The target is a bacterial mRNA interferase.

Target sequence: MSDETPTRGEVWLVRLPRAVGAELQRDRPAVVVSSPAFDTSLVRIIVPLTTWQSDFSERFNKFLIPVTDRNGLQADSAADFLQVRSVSTERLMRRVGVLRADEVEEIVAGIVIAIDYRA

Starting binder sequence: GEKTRVFFDGDSRLEVTLERLSETRLRVDAKVTYPDPAKGTQEIRAEPKEIPANSQAIFIMERFAAMVNANVKAKGELEPKALLNEPVRR

Predicted structure:
Amino acid sequence: MSDETPTRGEVWLVRLPRAVGAELQRDRPAVVVSSPAFDTSLVRIIVPLTTWQSDFSERFNKFLIPVTDRNGLQADSAADFLQVRSVSTERLMRRVGVLRADEVEEIVAGIVIAIDYRA
Amino acid sequence: GEKTRVFFDGDSRLEVTLERLSETRLRVDAKVTYPDPAKGTQEIRAEPKEIPANSQAIFIMERFAAMVNANVKAKGELEPKALLNEPVRR
Repeated sequence: MSDETPTRGEVWLVRLPRAVGAELQRDRPAVVVSSPAFDTSLVRIIVPLTTWQSDFSERFNKFLIPVTDRNGLQADSAADFLQVRSVSTERLMRRVGVLRADEVEEIVAGIVIAIDYRA
Repeated sequence: GEKTRVFFDGDSRLEVTLERLSETRLRVDAKVTYPDPAKGTQEIRAEPKEIPANSQAIFIMERFAAMVNANVKAKGELEPKALLNEPVRR
């Protein structure tokens, strides 16, 4: 199903499993960040979103994503790029929208910093 | 208003300037100064970004990455927070 193939930049409703500690869980939006080179894979790399809270401005892992007509979010959200993870495509329930390309690139830059990548 | 603050990662220096554009919007300017063994002191300036107050801009500047939180406190005081990450080639 081509319109159900998760691709980079898309926002999907994801079913996250039971969590421990500060891990995000439950059904929530997430953005697909994995490269199109892996579009035939049965997994995707995603960044879960959570509703924006004002104290997130004091944290480095919370990237603001305002609601737009195209992104399918019900409230201004944070991309929590410390919570990046691999999920089965079976966990991606439905596409709700798409982020701007520059937003995706900022989120990915956050992951790069978070994993201390050194070229 | 306008506020400049300096952050360090080793011998590299990140200069962040926040400029208030409106009640809800800031302009973020980022500049890295670093030593180069062959060329001496070098400077990389990122293209400025306009973002909401109390949100984040992330800059990739060649070998450097910077996260900048563009915070505005209760009295309108601009208080940038930032991290500078310097990838090292070996």

Every structure and every effect on binding described here is predicted by computation rather than measured.

## Round 1: P87Y

Problem: The starting binder is the template, the best design so far. How does it take P87Y, in the loop after strand 8?

Solution: The variant ranks far lower. Binder P87 only grazes target Y117, R118 and A119, yet with tyrosine the model cannot place the binder reliably. Such light contacts do not explain the drop, and the edit is discarded.

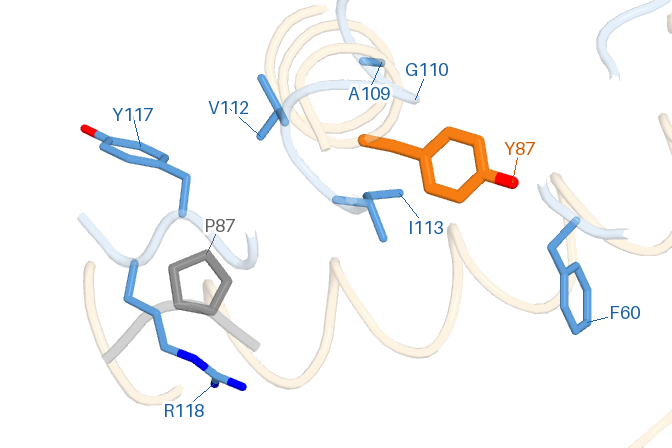
P87Y laid onto the template's pose near target V112, I113, Y117 and R118, with the old side chain gray, the new one orange and target residues blue. Here and below, any dashes link polar atoms that lie close in one sampled model; the text counts only contacts that most of the models share.

## Round 2: Q56D

Problem: What does Q56D, on strand 6, do?

Solution: By the model, it makes binding far less likely, and no dependable complex emerges. In the template, Q56 hydrogen-bonds to the backbone of target F60. Aspartate is shorter and lacks the amide's donor group, so it probably cannot stand in.

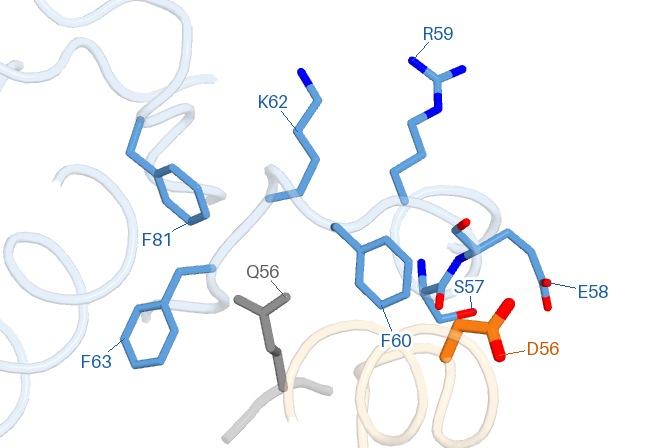
Q56D overlaid on the template's pose, with target R59, F60 and F63.

## Round 3: P52V+I58S+L83I+P87D

Problem: How does P52V+I58S+L83I+P87D fare, spread over strands 5, 6 and 8 and the following loop?

Solution: It falls far below the template, with no trustworthy pose. Binder P52 originally rests on target L64, binder I58 on target F81, E106 and A109, and binder L83 on target F60. Serine at 58 removes much nonpolar surface, but the loss cannot be assigned to any one edit.

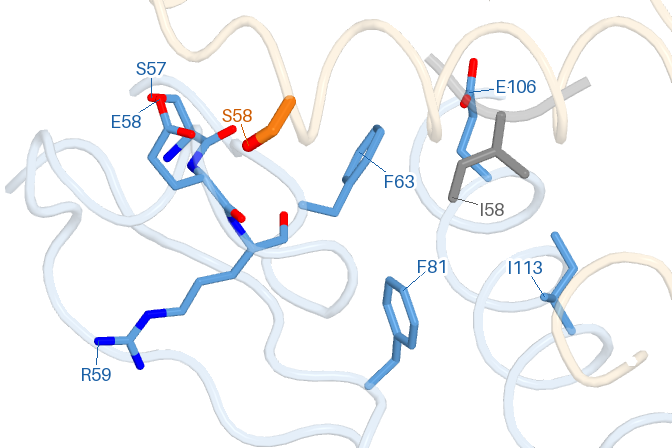
I58S placed on the template's pose, near target F63, F81 and E106.

## Round 4: I58N

Problem: What happens with I58N alone, on strand 6?

Solution: Predicted binding becomes far less likely, and the binder's placement is uncertain. Asparagine could in principle keep the backbone hydrogen bond to target E106. The likelier trouble is its polar amide, a poor substitute for isoleucine against target F81 and A109.

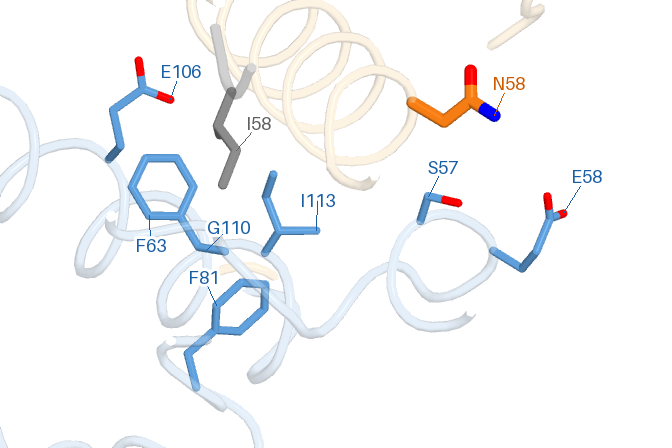
I58N superimposed on the template's pose, with target F63, F81 and E106.

## Round 5: I58L+I60V+M67S+K73G

Problem: How does the template respond to I58L+I60V+M67S+K73G, on strands 6 and 7?

Solution: This combination ranks lower and is dropped. Binder L58 keeps target F81 and reaches G110 and I113, but gives up E106 and A109. Binder V60 adds target V112 and I113 to its A109 contact. Where binder M67 covers target F60, F81, G110 and I113, serine touches only F60, and G73 loses the salt bridge to target E58. The losses plausibly outweigh the gains, though no edit is isolated.

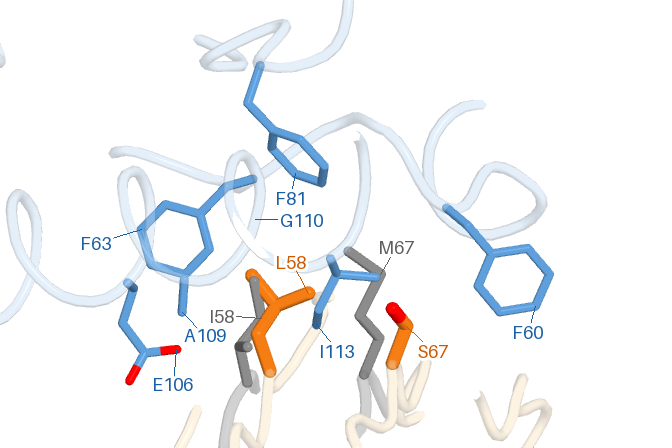
I58L and M67S among target F60, F81, G110 and I113.

## Round 6: Q56L

Problem: What about Q56L, a nonpolar residue on strand 6?

Solution: The design drops far down the ranking, without a reliable pose. Leucine's side chain cannot form the hydrogen bond to the target F60 backbone. Together with Q56D, this suggests that the site needs glutamine's reach and its amide.

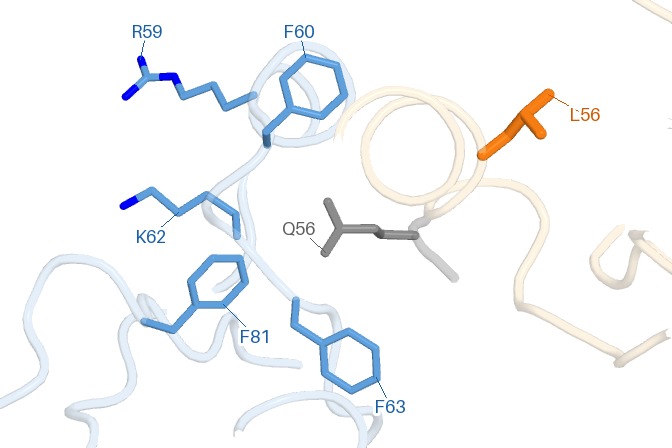
Q56L laid onto the template's pose, beside target R59, F60 and F63.

## Round 7: N54S

Problem: Does N54S, early in strand 6, change the prediction?

Solution: Yes, the variant is far less likely to bind, by the model, and has no convincing pose. Binder N54 lies against target S57. Serine may be too short to do the same, although this modest contact hardly explains so large a fall.

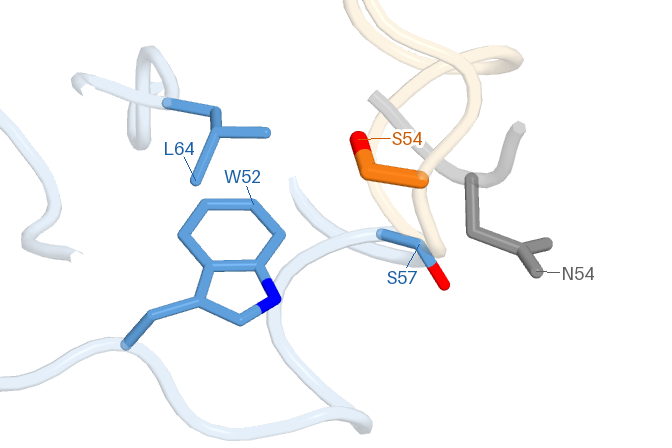
N54S overlaid on the template's pose, with target W52, S57 and L64.

## Round 8: N85H

Problem: What comes of N85H, on strand 8?

Solution: It ranks higher and becomes the template. Asparagine touches target I113 and hydrogen-bonds to D116. Histidine keeps I113, lies against D116 and hydrogen-bonds to the backbone of target Y117. Its ring offers both a flat face and polar nitrogens, which seems to suit the target's mixed C-terminal surface.

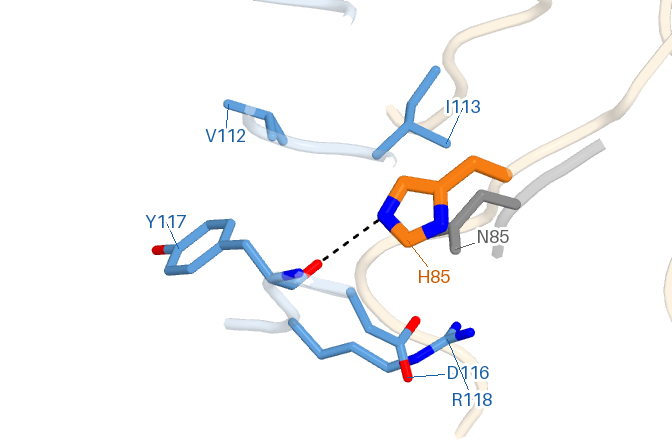
N85H with target I113, D116, Y117 and R118.

## Round 9: K49Y

Problem: With H85 in place, how does K49Y on strand 5 do?

Solution: The model makes it less likely to bind, so K49 stays. Lysine's salt bridge to target E106 becomes a neutral hydrogen bond from tyrosine. Binder H85 gains a hydrogen bond to target R118, while binder I58 loses target F81. The acidic E106 appears to prefer a positive partner.

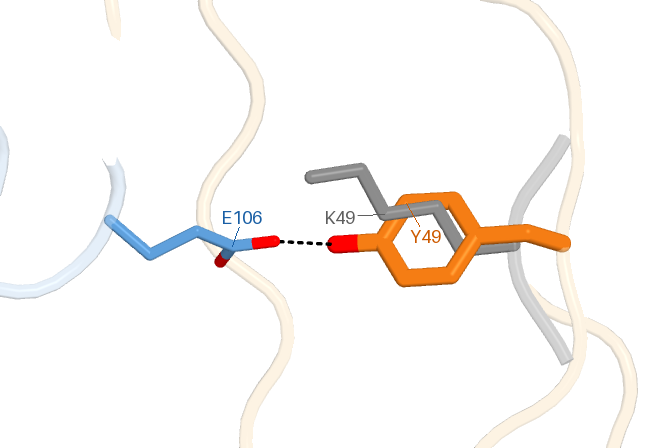
K49Y next to target E106.

## Round 10: A57D

Problem: What is the effect of A57D, on strand 6?

Solution: The variant lands far beneath the template, and its pose is unresolved. Binder A57 only brushes target E106. Aspartate would put a negative charge beside that glutamate, so repulsion is a reasonable guess.

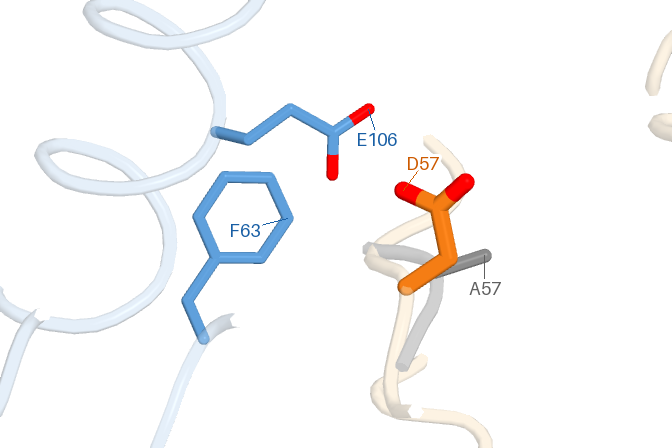
A57D near target F63 and E106.

## Round 11: N71D

Problem: How does N71D, which swaps an amide for an acid on strand 7, compare?

Solution: It ranks far lower. Binder N71 sits against target S57 and hydrogen-bonds to its backbone, whereas aspartate hardly reaches it. Binder K73 also loses its salt bridge to target E58, and binder K81 its hydrogen bond to that residue's backbone. Removing a donor and adding negative charge near E58 probably unsettles this polar network.

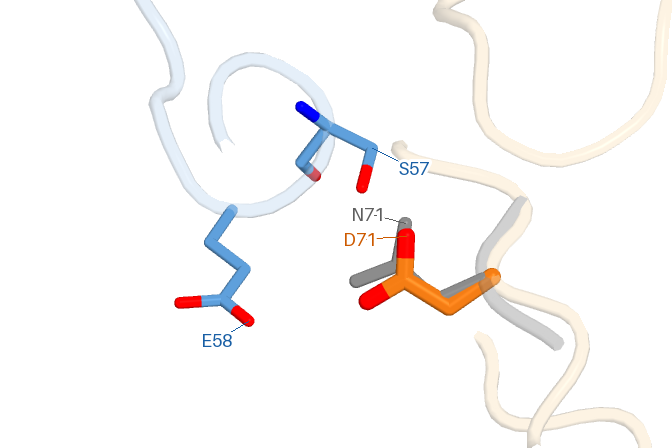
N71D beside target S57 and E58.

## Round 12: M67I

Problem: Where does M67I, on strand 7, leave the design?

Solution: It is more likely to bind, by the model, and I67 joins the template. Isoleucine keeps methionine's contacts with target F60, F81 and I113, giving up G110. Binder K49 now also leans on target E106, and binder Q56 on target F63. A stiffer, branched side chain that favors strands may fill this hydrophobic patch more neatly.

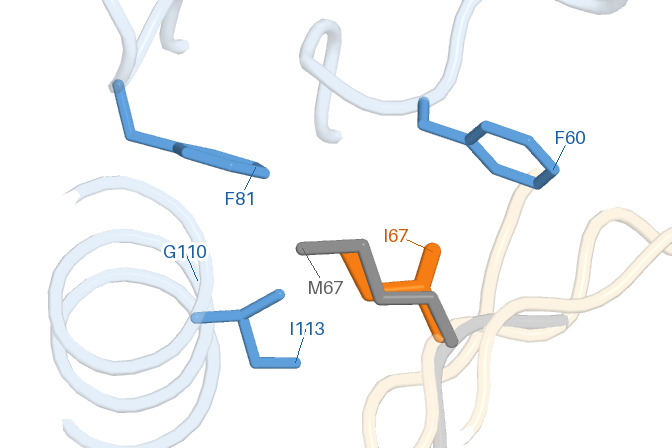
M67I with target F60, F81, G110 and I113.

## Round 13: P87Y

Problem: What does the loop edit P87Y do in a template carrying I67 and H85?

Solution: This time it ranks higher and is kept. Here P87 already rests on target Y117 and shares a backbone-to-backbone hydrogen bond with A119. Tyrosine preserves both, so the contacts do not explain the gain. The contrast with round 1 suggests that tyrosine helps only once the intervening edits have settled the loop against the target.

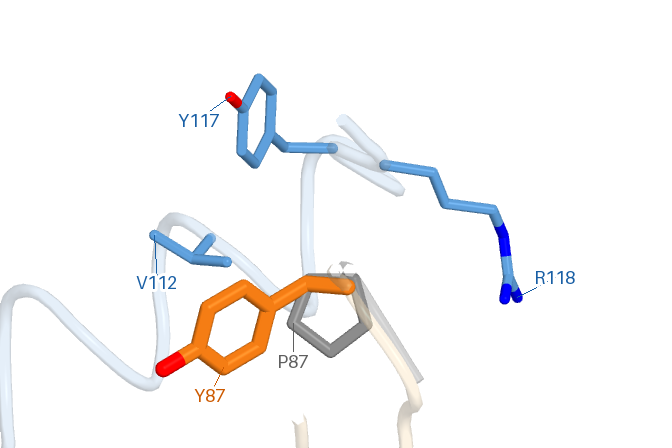
P87Y with target V112, Y117 and R118.

## Round 14: D29S

Problem: Does D29S, on strand 3, make a difference?

Solution: The ranking is essentially unchanged, and the template keeps D29. Neither residue makes lasting contact with the target. Binder K81 picks up a hydrogen bond to the target E58 backbone, with no evident benefit.

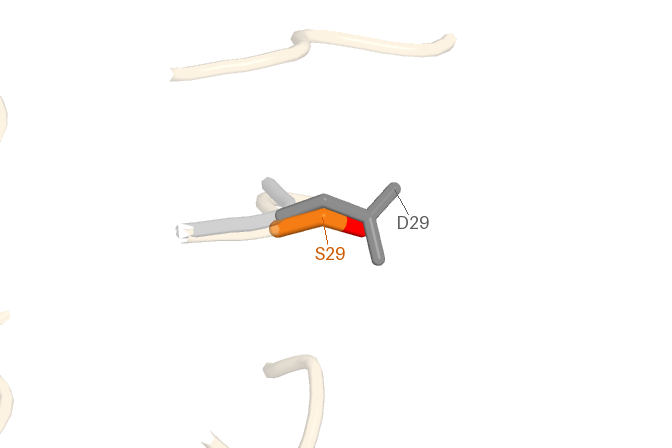
D29S, with no target residue close enough to be drawn.

## Round 15: A38E+S55T+M61L+R89K

Problem: What follows from A38E+S55T+M61L+R89K, two edits in loops and two on strand 6?

Solution: The set ranks higher, and all four are carried forward. Binder positions 38 and 61 have no persistent target contact before or after. T55 adds target W52 to serine's L64 contact. Where R89 only skims target R118 and A119, K89 rests on A119 and makes a backbone-to-backbone hydrogen bond with it.

Elsewhere, binder D9 gains a salt bridge to target R118, and binder I60 reaches target E105. Binder Q56 shifts its hydrogen bond from the target F60 backbone to that of F56 and leaves F63, while binder I58 leaves target F81. No single edit can take the credit.

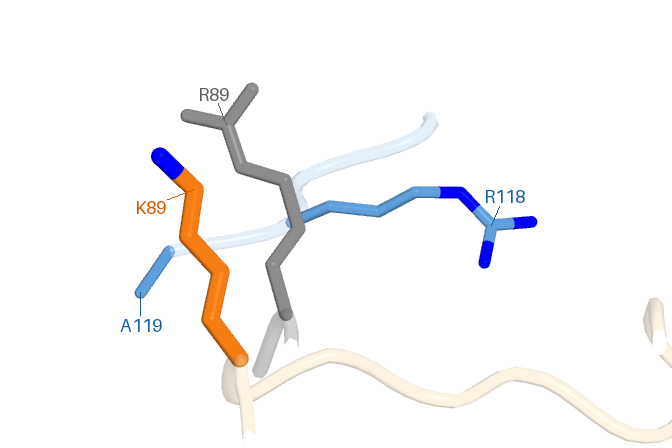
R89K beside target R118 and A119.

## Round 16: H85I

Problem: How does H85I, on strand 8, turn out?

Solution: Binding is predicted to be far less likely, so histidine remains. Isoleucine still touches target I113 and R118, but loses D116 and the hydrogen bonds to R118 and the Y117 backbone. Binder K89 also slips off target A119. Since both asparagine and histidine hydrogen-bond here, packing alone seems insufficient.

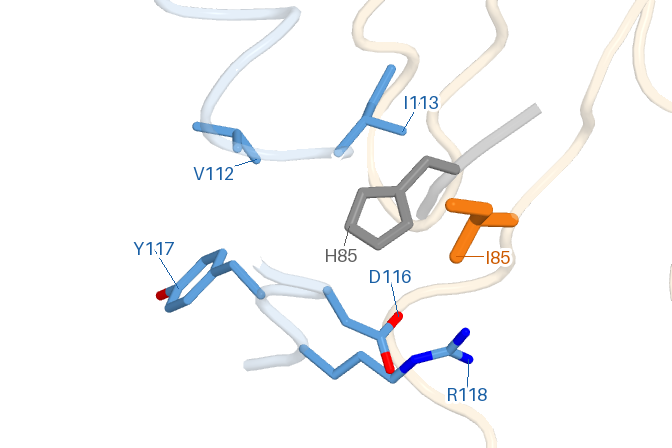
H85I among target I113, D116, Y117 and R118.

## Round 17: D9N+N54Y+I60V+I67A

Problem: What does D9N+N54Y+I60V+I67A, across strands 1, 6 and 7, produce?

Solution: A design that ranks far lower, with no credible pose. D9N removes the charge paired with target R118, and N54Y puts a bulky ring by target S57. I60V trims the side chain on target E105 and A109, and I67A shrinks the one on target F60, F81 and I113. Any of these could contribute, and none is kept.

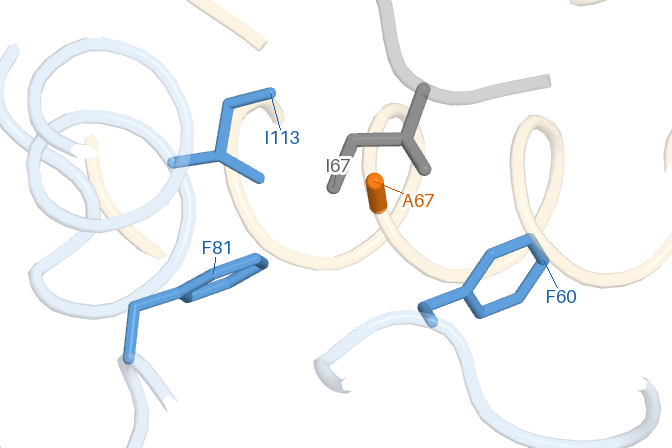
I67A laid onto the template's pose, with target F60, F81 and I113.

## What the predictions favor

The best design comes from round 15 and carries A38E+S55T+M61L+M67I+N85H+P87Y+R89K. It ranks far higher than the start, with a confidently predicted interface.

Final binder sequence: GEKTRVFFDGDSRLEVTLERLSETRLRVDAKVTYPDPEKGTQEIRAEPKEIPANTQAIFILERFAAIVNANVKAKGELEPKALLHEYVKR

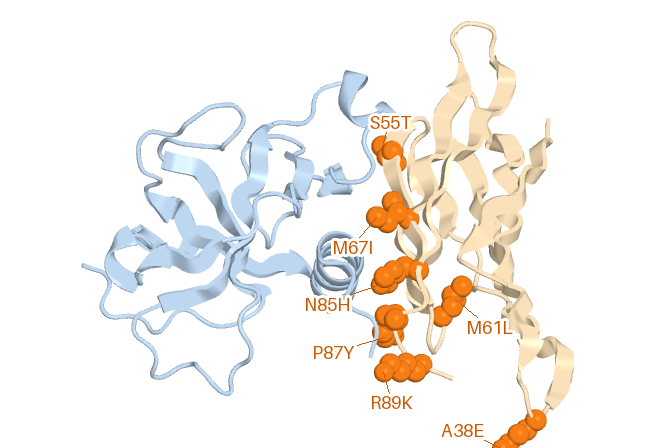
The final complex, with the target pale blue, the binder pale orange and side chains that differ from the start as orange spheres.

The predictions favor nonpolar cover for target F60, F81 and I113, centered on isoleucine at binder position 67 and flanked by A65 and L83. Binder I58, which ends up against target F63 and E106, is also best left hydrophobic. Binder P52 and T55 cover target L64.

Along the target's F56 to F60 stretch, the model prefers amides: binder Q56, N69 and N71 hydrogen-bond to the backbone, and N54 rests on target S57. Opposite charges pair binder K49 with target E106, binder K81 with target E58, and binder D9 with target R118.

At the target's C-terminus, the favored residue is histidine at binder 85, which both packs and hydrogen-bonds. Tyrosine at binder 87 helps in the design that already has I67 and H85.

The predictions argue against aspartate at binder 56, 57 or 71, purely nonpolar side chains at 56 or 85, serine at 54, asparagine at 58, and giving up the positive charge at 49.